The target is a helix-turn-helix domain protein from Roseobacteraceae: MATKPYKNKKRGTGRHVQLPEWLQSSEAWSTLKPGPRALYIELKRRFNGSNNGHIILSHRDAENALNVHRNTVGGWFKELEERGFIRLTQAPHLGPSGIGKASVWSLDELPTDDMQPALKRFMSWRKKTKPPHKKQDTPSQ

The starting binder is a nanobody (VHH), numbered sequentially rather than by an antibody scheme: QVQLVESGGGLVQAGGSLRLSCAASGFTDDISAMAWYRQAPGKEREWVAAIYIELGVKKYADSVKGRFTISRDNAKNTVYLQMNSLKPEDTAVYYCYVESPSNYWGQGTQVTVSA

This is the structural model for those sequences.
């Protein structure tokens, strides 16, 4: 969690994670498989209004939250990054005290915690196809 | 057509107050956040205050905490910036910002704080 944990903000009320229609109708989202979609929702549930750029979610915590087997989420994180939904802002590492630090993320959907405008790279993402005169099934160069 | 109309800027002496308004109209898509930015002459545009719509969370730049208050009138789709205890360094063009599928900016309103 970033600097302000989610607690008791709306006891017994209709707290929800909103997915805007314009996000859901994007090619980047509409062509995602269910796993990466669930992972995005799990990341956004951890957004608290002050931590976009400092959302903490390790692979292990994601696996536990999503009830999936070990090593399942790595491809899902990669997919979300490649499509421009999330950006890794700090890789996992050992902190000054020797305690491990989890991966830290930002969501492209929303302004960052220093209030840079949302990048929304997913809005311009397109599924790759072979170009007529130069083509690869994977990116060249 | 999407429009953002700022108002409430002007000239005020240090220690004074102003209230900026931004009326947002023409939006057909969900609005994720509304904010105020400012740009002083010769400087880059900087964030001042924001509200994340879904969460209702308000944020402030350190330089304005305790002096400025952002608020929203949901019925009119209008965001306000109450600016108290104004200082000469608050002098800038203030821009309304709306986060939606695109990033929308107002034309700006001048705030000048004289010593």
């Amino acid at each position: 969690m970033a600097t302000k944990p989610y607690k008791n903000k709306k006891r017994g009320t209709g707290r929800h994670v909103q997915l805007p229609e314009w996000l859901q109708s994007s090619e980047a989202w509409s062509t995602l498989k269910p796993g990466p979609r669930a992972l995005y929702i799990e990341l956004k549930r951890r957004f608290n209004g002050s931590n976009n750029g400092h959302i903490i979610l390790s692979h292990r915590d994601a696996e536990n939250a999503l009830n999936v087997h070990r090593n399942t989420v790595g491809g899902w994180f990669k997919e979300l990054e490649e499509r421009g939904f999330i950006r890794l802002t700090q890789a996992p590492h050992l902190g000054p005290s020797g305690i491990g630090k989890a991966s830290v993320w930002s969501l492209d959907e929303l302004p960052t915690d220093d209030m840079q405008p949302a990048l929304k790279r997913f809005m311009s993402w397109r599924k790759k196809t072979k170009p007529p005169h130069k083509k690869q099934d994977t990116p060249s160069q | 057509q999407v429009q953002l109309v700022e108002s409430g800027g002007g000239l005020v002496q240090a220690g004074g107050s102003l209230r900026l308004s931004c009326a947002a109209s023409g939006f057909t898509d969900d609005i994720s956040a509304m904010a105020w930015y400012r740009q002083a002459p010769g400087k880059e545009r900087e964030w001042v205050a924001a509200i994340y719509i879904e969460l209702g969370v308000k944020k402030y730049a350190d330089s304005v905490k305790g002096r400025f208050t952002i608020s929203r009138d949901n019925a009119k789709n209008t965001v306000y910036l109450q600016m108290n205890s104004l200082k000469p360094e608050d002098t800038a063009v203030y821009y309304c910002y709306v986060e939606s599928p695109s990033n929308y900016w107002g034309q700006g309103t001048q705030v000048t704080v004289s010593a």

The site consists mostly of loops. The target's stretch from E109 to K120 meets all three CDRs and part of the framework, its F47 to S50 loop faces CDR2, and its helical W22 touches CDR1 and CDR3. All structures and effects here come from comparing computed models, not from measurement. Each variant is made from the parent, the best design so far, and its edit is carried forward only if it improves on that parent.

## Variant 1: V57L

The binder's V57, in CDR2, rests against the target's G49. Under V57L, the interface is predicted to become weaker. The variant has no reliable modelled placement, but leucine, branching farther from the backbone, may fit this loop less well.

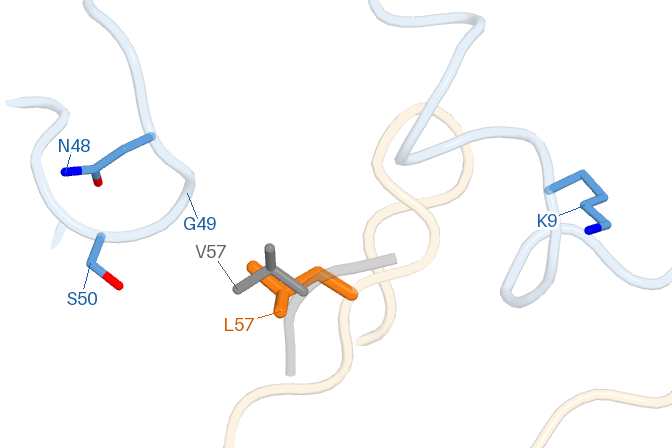
V57L beside the target's N48, G49 and S50, with the old side chain gray, the new one orange and target residues blue. Here and below, any dashes link polar atoms that lie close in one sampled model; some don't hold up in repeat predictions, and the text doesn't count them.

## Variant 2: S100F

In CDR3, S100 hydrogen-bonds through its backbone to the target's K120. With S100F, predicted binding comes out far weaker than for the parent. No dependable pose emerges; the aromatic ring may need more room than this position offers.

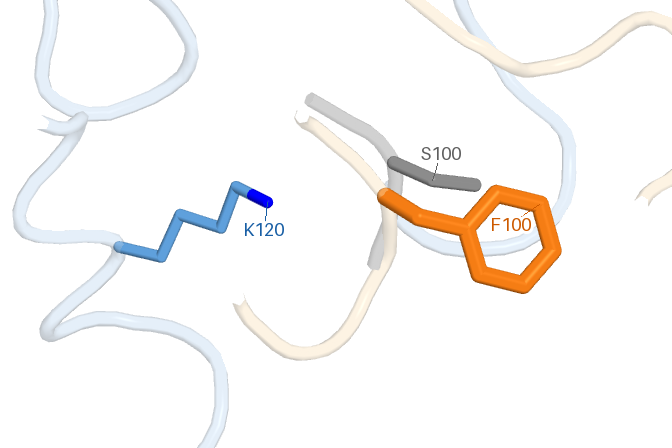
S100F beside the target's K120.

## Variant 3: Y52M

Y52 in CDR2 touches the target's F47, G49, L110, P111 and M115, and hydrogen-bonds to the P111 backbone. Against the target, the Y52M form is predicted to perform better than the parent, and it becomes the new parent. Methionine keeps only the packing on P111, so the contacts do not explain the gain. Perhaps a flexible, nonpolar chain lets the surrounding surfaces settle more comfortably than a rigid ring does.

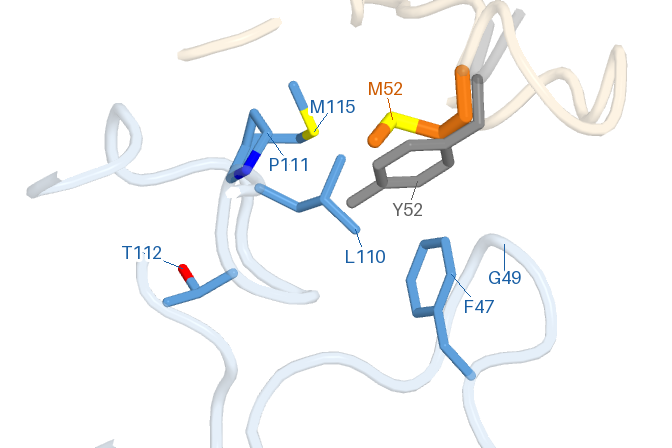
Y52M among the target's F47, G49, L110, P111 and M115.

## Variant 4: N103D

N103 in CDR3 hydrogen-bonds to the target's K120. Set against the parent, the N103D variant is expected to bind far more weakly. Its placement is uncertain. An acid near lysine looks attractive, but aspartate gives up the amide's hydrogen-bond donor and costs more to strip of water, either of which could outweigh the attraction.

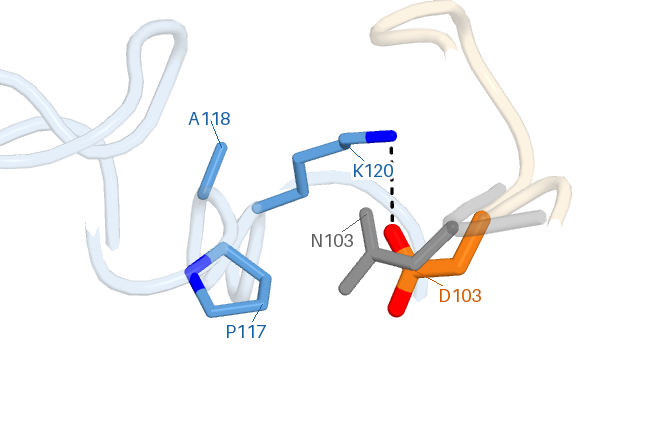
N103D near the target's P117, A118 and K120.

## Variant 5: S32D

S32 in CDR1 only grazes the target's W22, E109 and L110. Under S32D, the modelled interface becomes far weaker. No trustworthy arrangement is found, plausibly because the new carboxylate is repelled by E109.

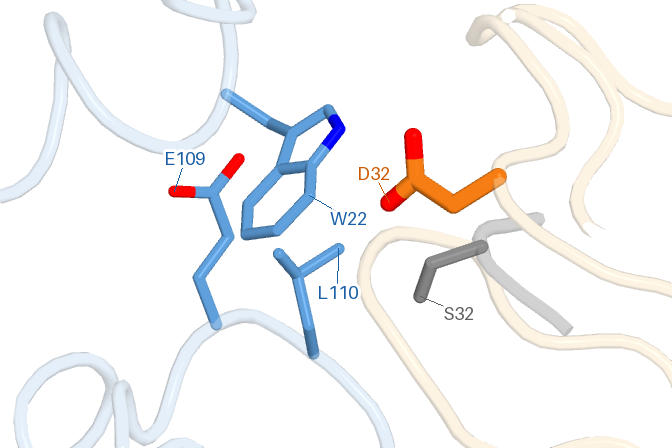
S32D near the target's W22, E109 and L110.

## Variant 6: S32T

The same binder serine, lightly touching the target's W22, E109 and L110, now becomes threonine. With S32T, computed binding comes out about equal to the parent's, and serine stays. Threonine brushes those residues and the target's P20, suggesting that either small, neutral side chain is tolerated.

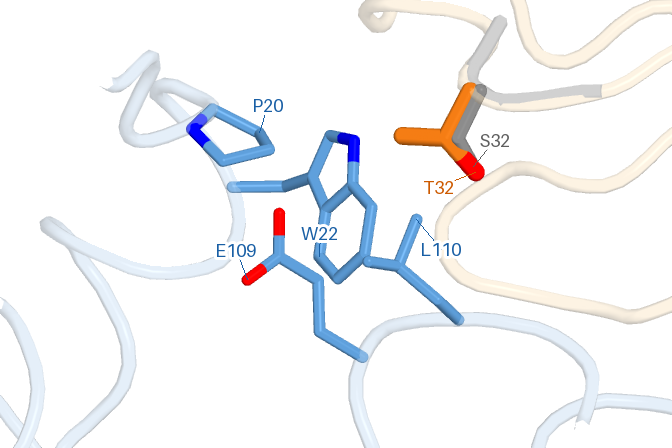
S32T near the target's P20, W22, E109 and L110.

## Variant 7: K59E

K59 in CDR2 lies against the target's S50 and M115 and hydrogen-bonds to the backbone of its D113. The K59E form is predicted to perform far worse than the parent. It cannot be placed with confidence. Glutamate cannot donate to a backbone carbonyl, and its charge probably suits the target's acidic D113 and D114 poorly.

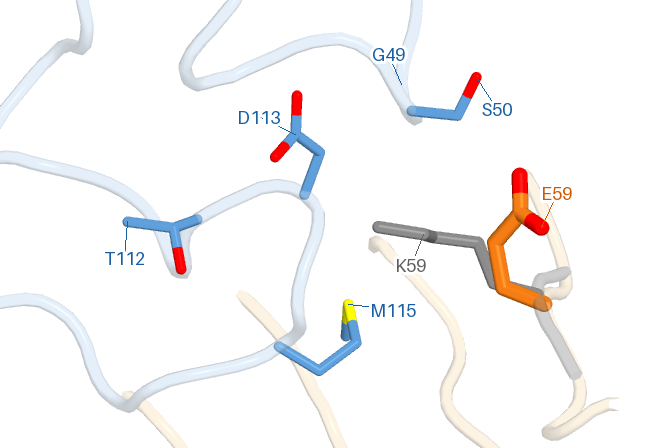
K59E beside the target's S50, D113 and M115.

## Variant 8: A35R

A35, at the end of CDR1, scarcely reaches the target's M115. Compared with the parent, the A35R variant binds more weakly in the prediction. Arginine hydrogen-bonds to the target's backbone at M115 and Q116 and touches its P117, as the binder's E99 now does too.

However, the binder's Y37 loses its hydrogen bond to M115, its A50 loses packing on that residue, and its D30 loses a backbone bond to the target's W22. The long side chain seems to gain its contacts by displacing established ones.

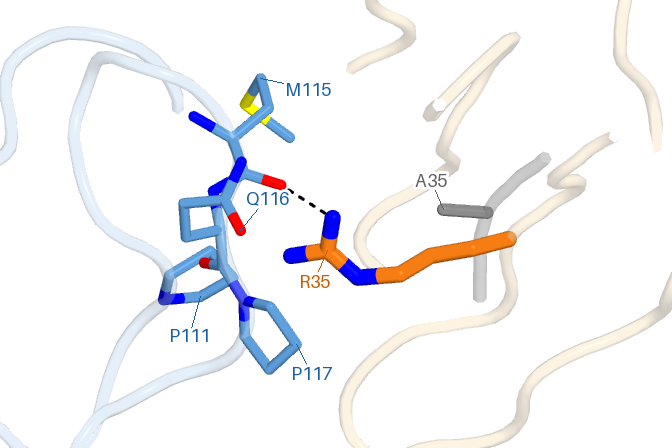
A35R beside the target's M115, Q116 and P117.

## Variant 9: D30F

In the parent, D30 of CDR1 bonds through its backbone to the target's W22. Under D30F, the interface is expected to weaken. That bond survives, the ring meets the target's Q18 and P20, and the binder's M52 gains contact with the target's M115. These additions leave the decline unexplained.

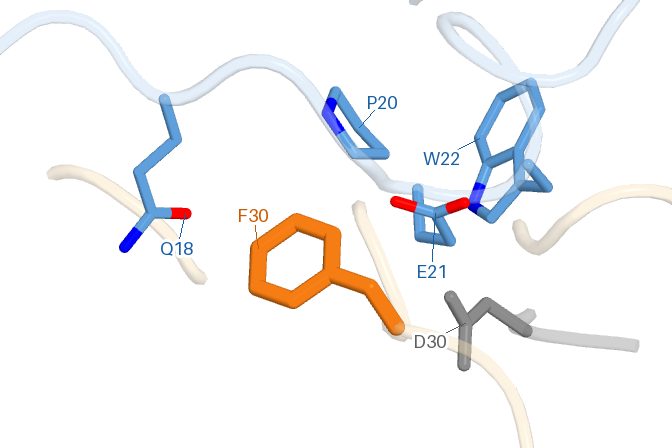
D30F near the target's Q18, P20, E21 and W22.

## Variant 10: E99W

E99 in CDR3 contacts the target's P111 and A118, hydrogen-bonds to the A118 backbone and forms a salt bridge with the target's K120. With E99W, modelled binding comes out far weaker than for the parent. The pose is unresolved. Tryptophan cannot make the salt bridge, and its bulk probably crowds this loop.

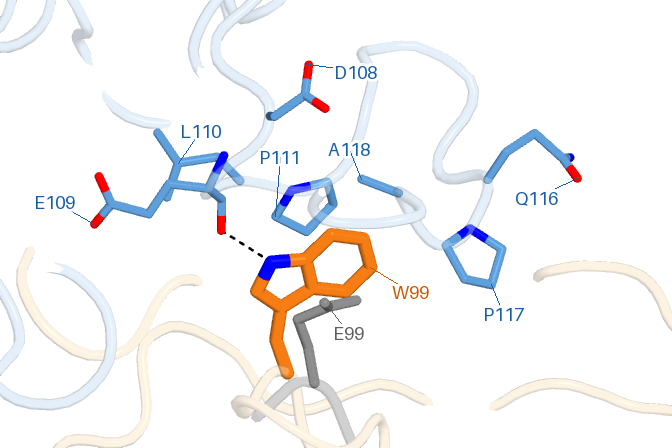
E99W among the target's E109, P111, P117 and A118.

## Variant 11: S100R

The binder's S100, whose backbone bonds to the target's K120, now becomes arginine. Against the target, the S100R form is predicted to perform far worse than the parent. No reliable complex results. As with phenylalanine, size is a likely cause, perhaps compounded here by a positive charge near K120.

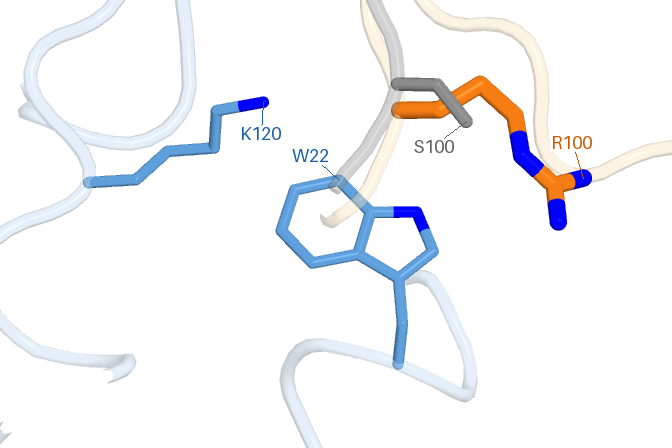
S100R near the target's W22 and K120.

## Variant 12: L55F

L55 in CDR2 sits against the target's F47 and N48. Relative to the parent, the L55F variant is computed to bind more weakly. The ring keeps both contacts and adds the target's G49, but the binder's E54 loses its hydrogen bond to the target's Q18 backbone and its salt bridge with the target's K44. Accommodating the ring appears to cost the neighboring residue more than the extra packing returns.

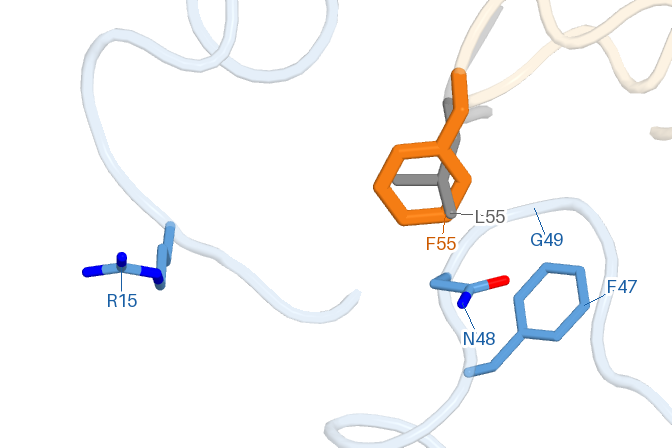
L55F beside the target's F47, N48 and G49.

## Variant 13: A50V

A50 in CDR2 touches the target's M115. Under A50V, the predicted interface becomes weaker. Valine still meets M115, and the binder's M52 gains contact with it while the binder's K59 loses it. The added bulk may shift M115 within a space that alanine already fits.

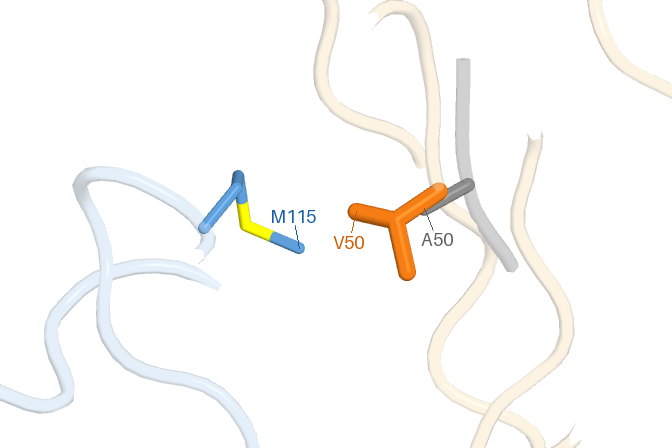
A50V beside the target's M115.

## Variant 14: M52Q

The binder's M52 rests on the target's P111. With M52Q, predicted binding comes out far weaker than for the parent. The variant has no well-defined pose. Glutamine resembles methionine in length but ends in a polar amide, suggesting that this position needs the nonpolar surface that both methionine and tyrosine supply.

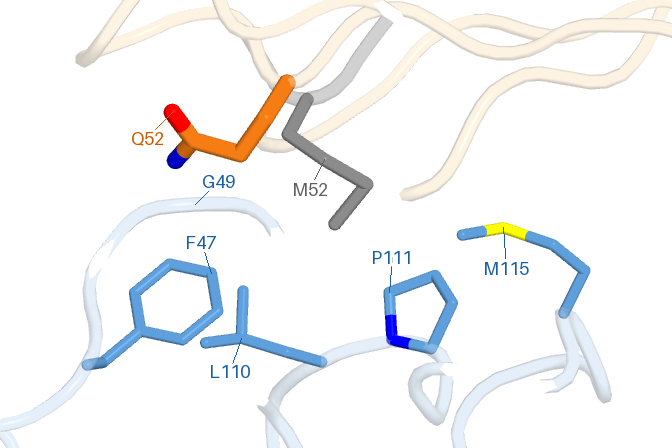
M52Q among the target's F47, G49, L110, P111 and M115.

## Variant 15: S100N

Asparagine replaces the binder's S100, which bonds to the target's K120 through its backbone. The S100N form is predicted to perform on a par with the parent, so serine is retained. Asparagine touches the target's W22 and hydrogen-bonds to its K120 and E109 backbone, while the binder's D30 loses its bond to W22. Gains and losses may cancel, and a compact polar residue apparently fits where phenylalanine and arginine do not.

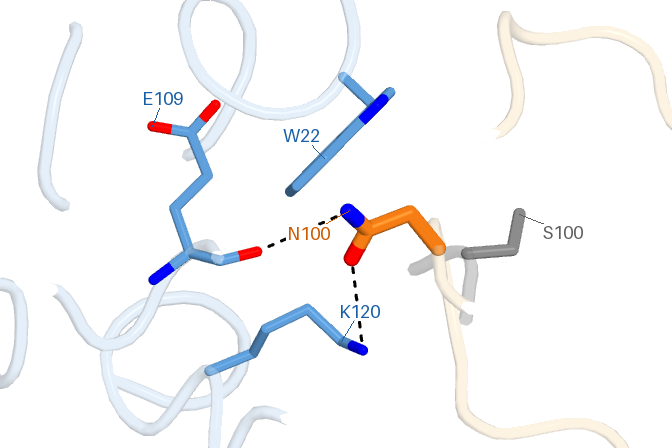
S100N near the target's W22, E109 and K120.

## Variant 16: P101S

P101 in CDR3 lies against the target's W22 and bonds through its backbone to the target's K120. Set against the parent, the P101S variant is predicted to bind far more tightly, and the edit is carried forward.

Serine keeps the W22 contact but not the K120 bond. Over in CDR1, the binder's D30 gains packing on the target's P20 and a hydrogen bond to its E21 backbone. Proline restricts backbone geometry, so removing it may let CDR3 relax and CDR1 seat more closely.

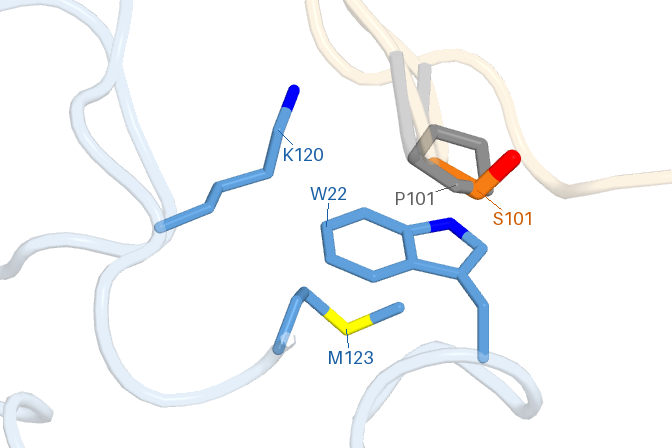
P101S near the target's W22, K120 and M123.

## Variant 17: E99N

The binder's E99 still touches the target's P111 and A118, bonds to the A118 backbone and pairs with the charge of the target's K120. Under E99N, the interface is predicted to become stronger, and this variant becomes the parent.

Asparagine keeps the P111 contact, exchanges the salt bridge for a hydrogen bond to K120, and bonds to the backbone of the target's E109. The binder's A33 gains packing on P111 and its Y97 bonds to the A118 backbone, although its E54 now lies near the like-charged E109. A short amide that both donates and accepts hydrogen bonds probably matches this loop better than glutamate or bulky tryptophan.

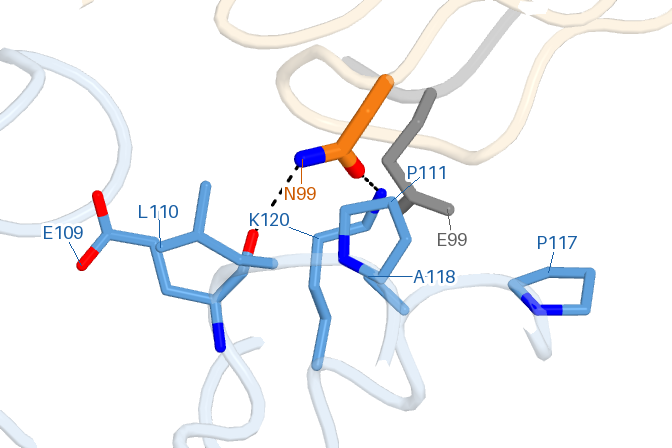
E99N among the target's E109, P111, A118 and K120.

## Variant 18: V57I

The binder's V57, resting on the target's G49, becomes isoleucine. With V57I, computed binding comes out about equal to the parent's, and valine stays. Isoleucine only skims the target's N48, G49 and S50. It shares valine's branching next to the backbone, which may explain why it is tolerated, whereas leucine, tried on an earlier parent, is not.

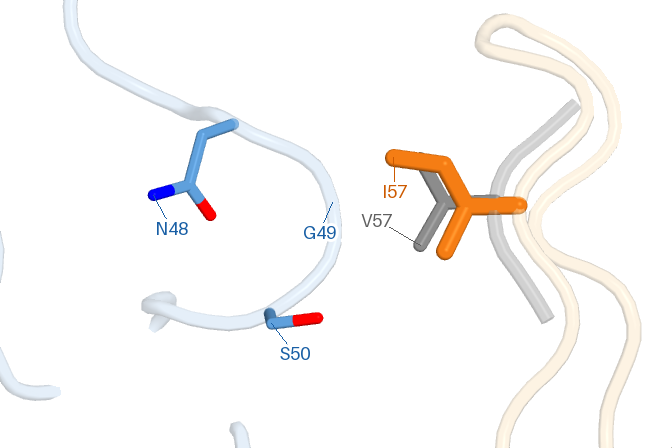
V57I beside the target's N48, G49 and S50.

## The resulting design

The best design carries Y52M, P101S and E99N, and is predicted to bind far better than the starting nanobody: QVQLVESGGGLVQAGGSLRLSCAASGFTDDISAMAWYRQAPGKEREWVAAIMIELGVKKYADSVKGRFTISRDNAKNTVYLQMNSLKPEDTAVYYCYVNSSSNYWGQGTQVTVSA

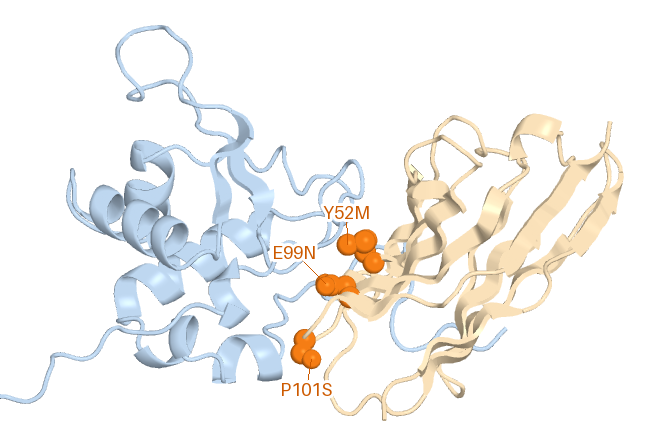
The whole final complex, with the target pale blue, the binder pale orange and the side chains that differ from the start as orange spheres.

## What the target wants

In the confidently modelled final complex, much of the interface lies along the target's E109 to K120 loop. The binder's Y37, W47, A50 and K59 gather around the target's M115, while its A33, M52, Y97 and N99 cover the target's P111. Binder residues N99, S100, S102 and N103 hydrogen-bond to the target's K120. On the flanks, the binder's D29, D30 and S101 meet the target's W22, its E54 pairs with the target's K44, and its L55 and V57 rest on the target's F47 to G49 segment.

The predictions favor compact, neutral, polar side chains in CDR3: asparagine at 99 and 103, serine or asparagine at 100, and serine over proline at 101. In CDR2 they favor flexible, nonpolar methionine at 52, alanine at 50, leucine at 55, valine or isoleucine at 57, and lysine at 59. In CDR1 they favor keeping aspartate at 30 and alanine at 35, with serine or threonine at 32.

They disfavor new acids at binder positions 32, 59 and 103, a polar amide at 52, and large side chains at 99 and 100. Added bulk at 30, 35, 50 or 55 also lowers predicted binding even though it creates contacts, so a new contact is best judged together with whatever it displaces.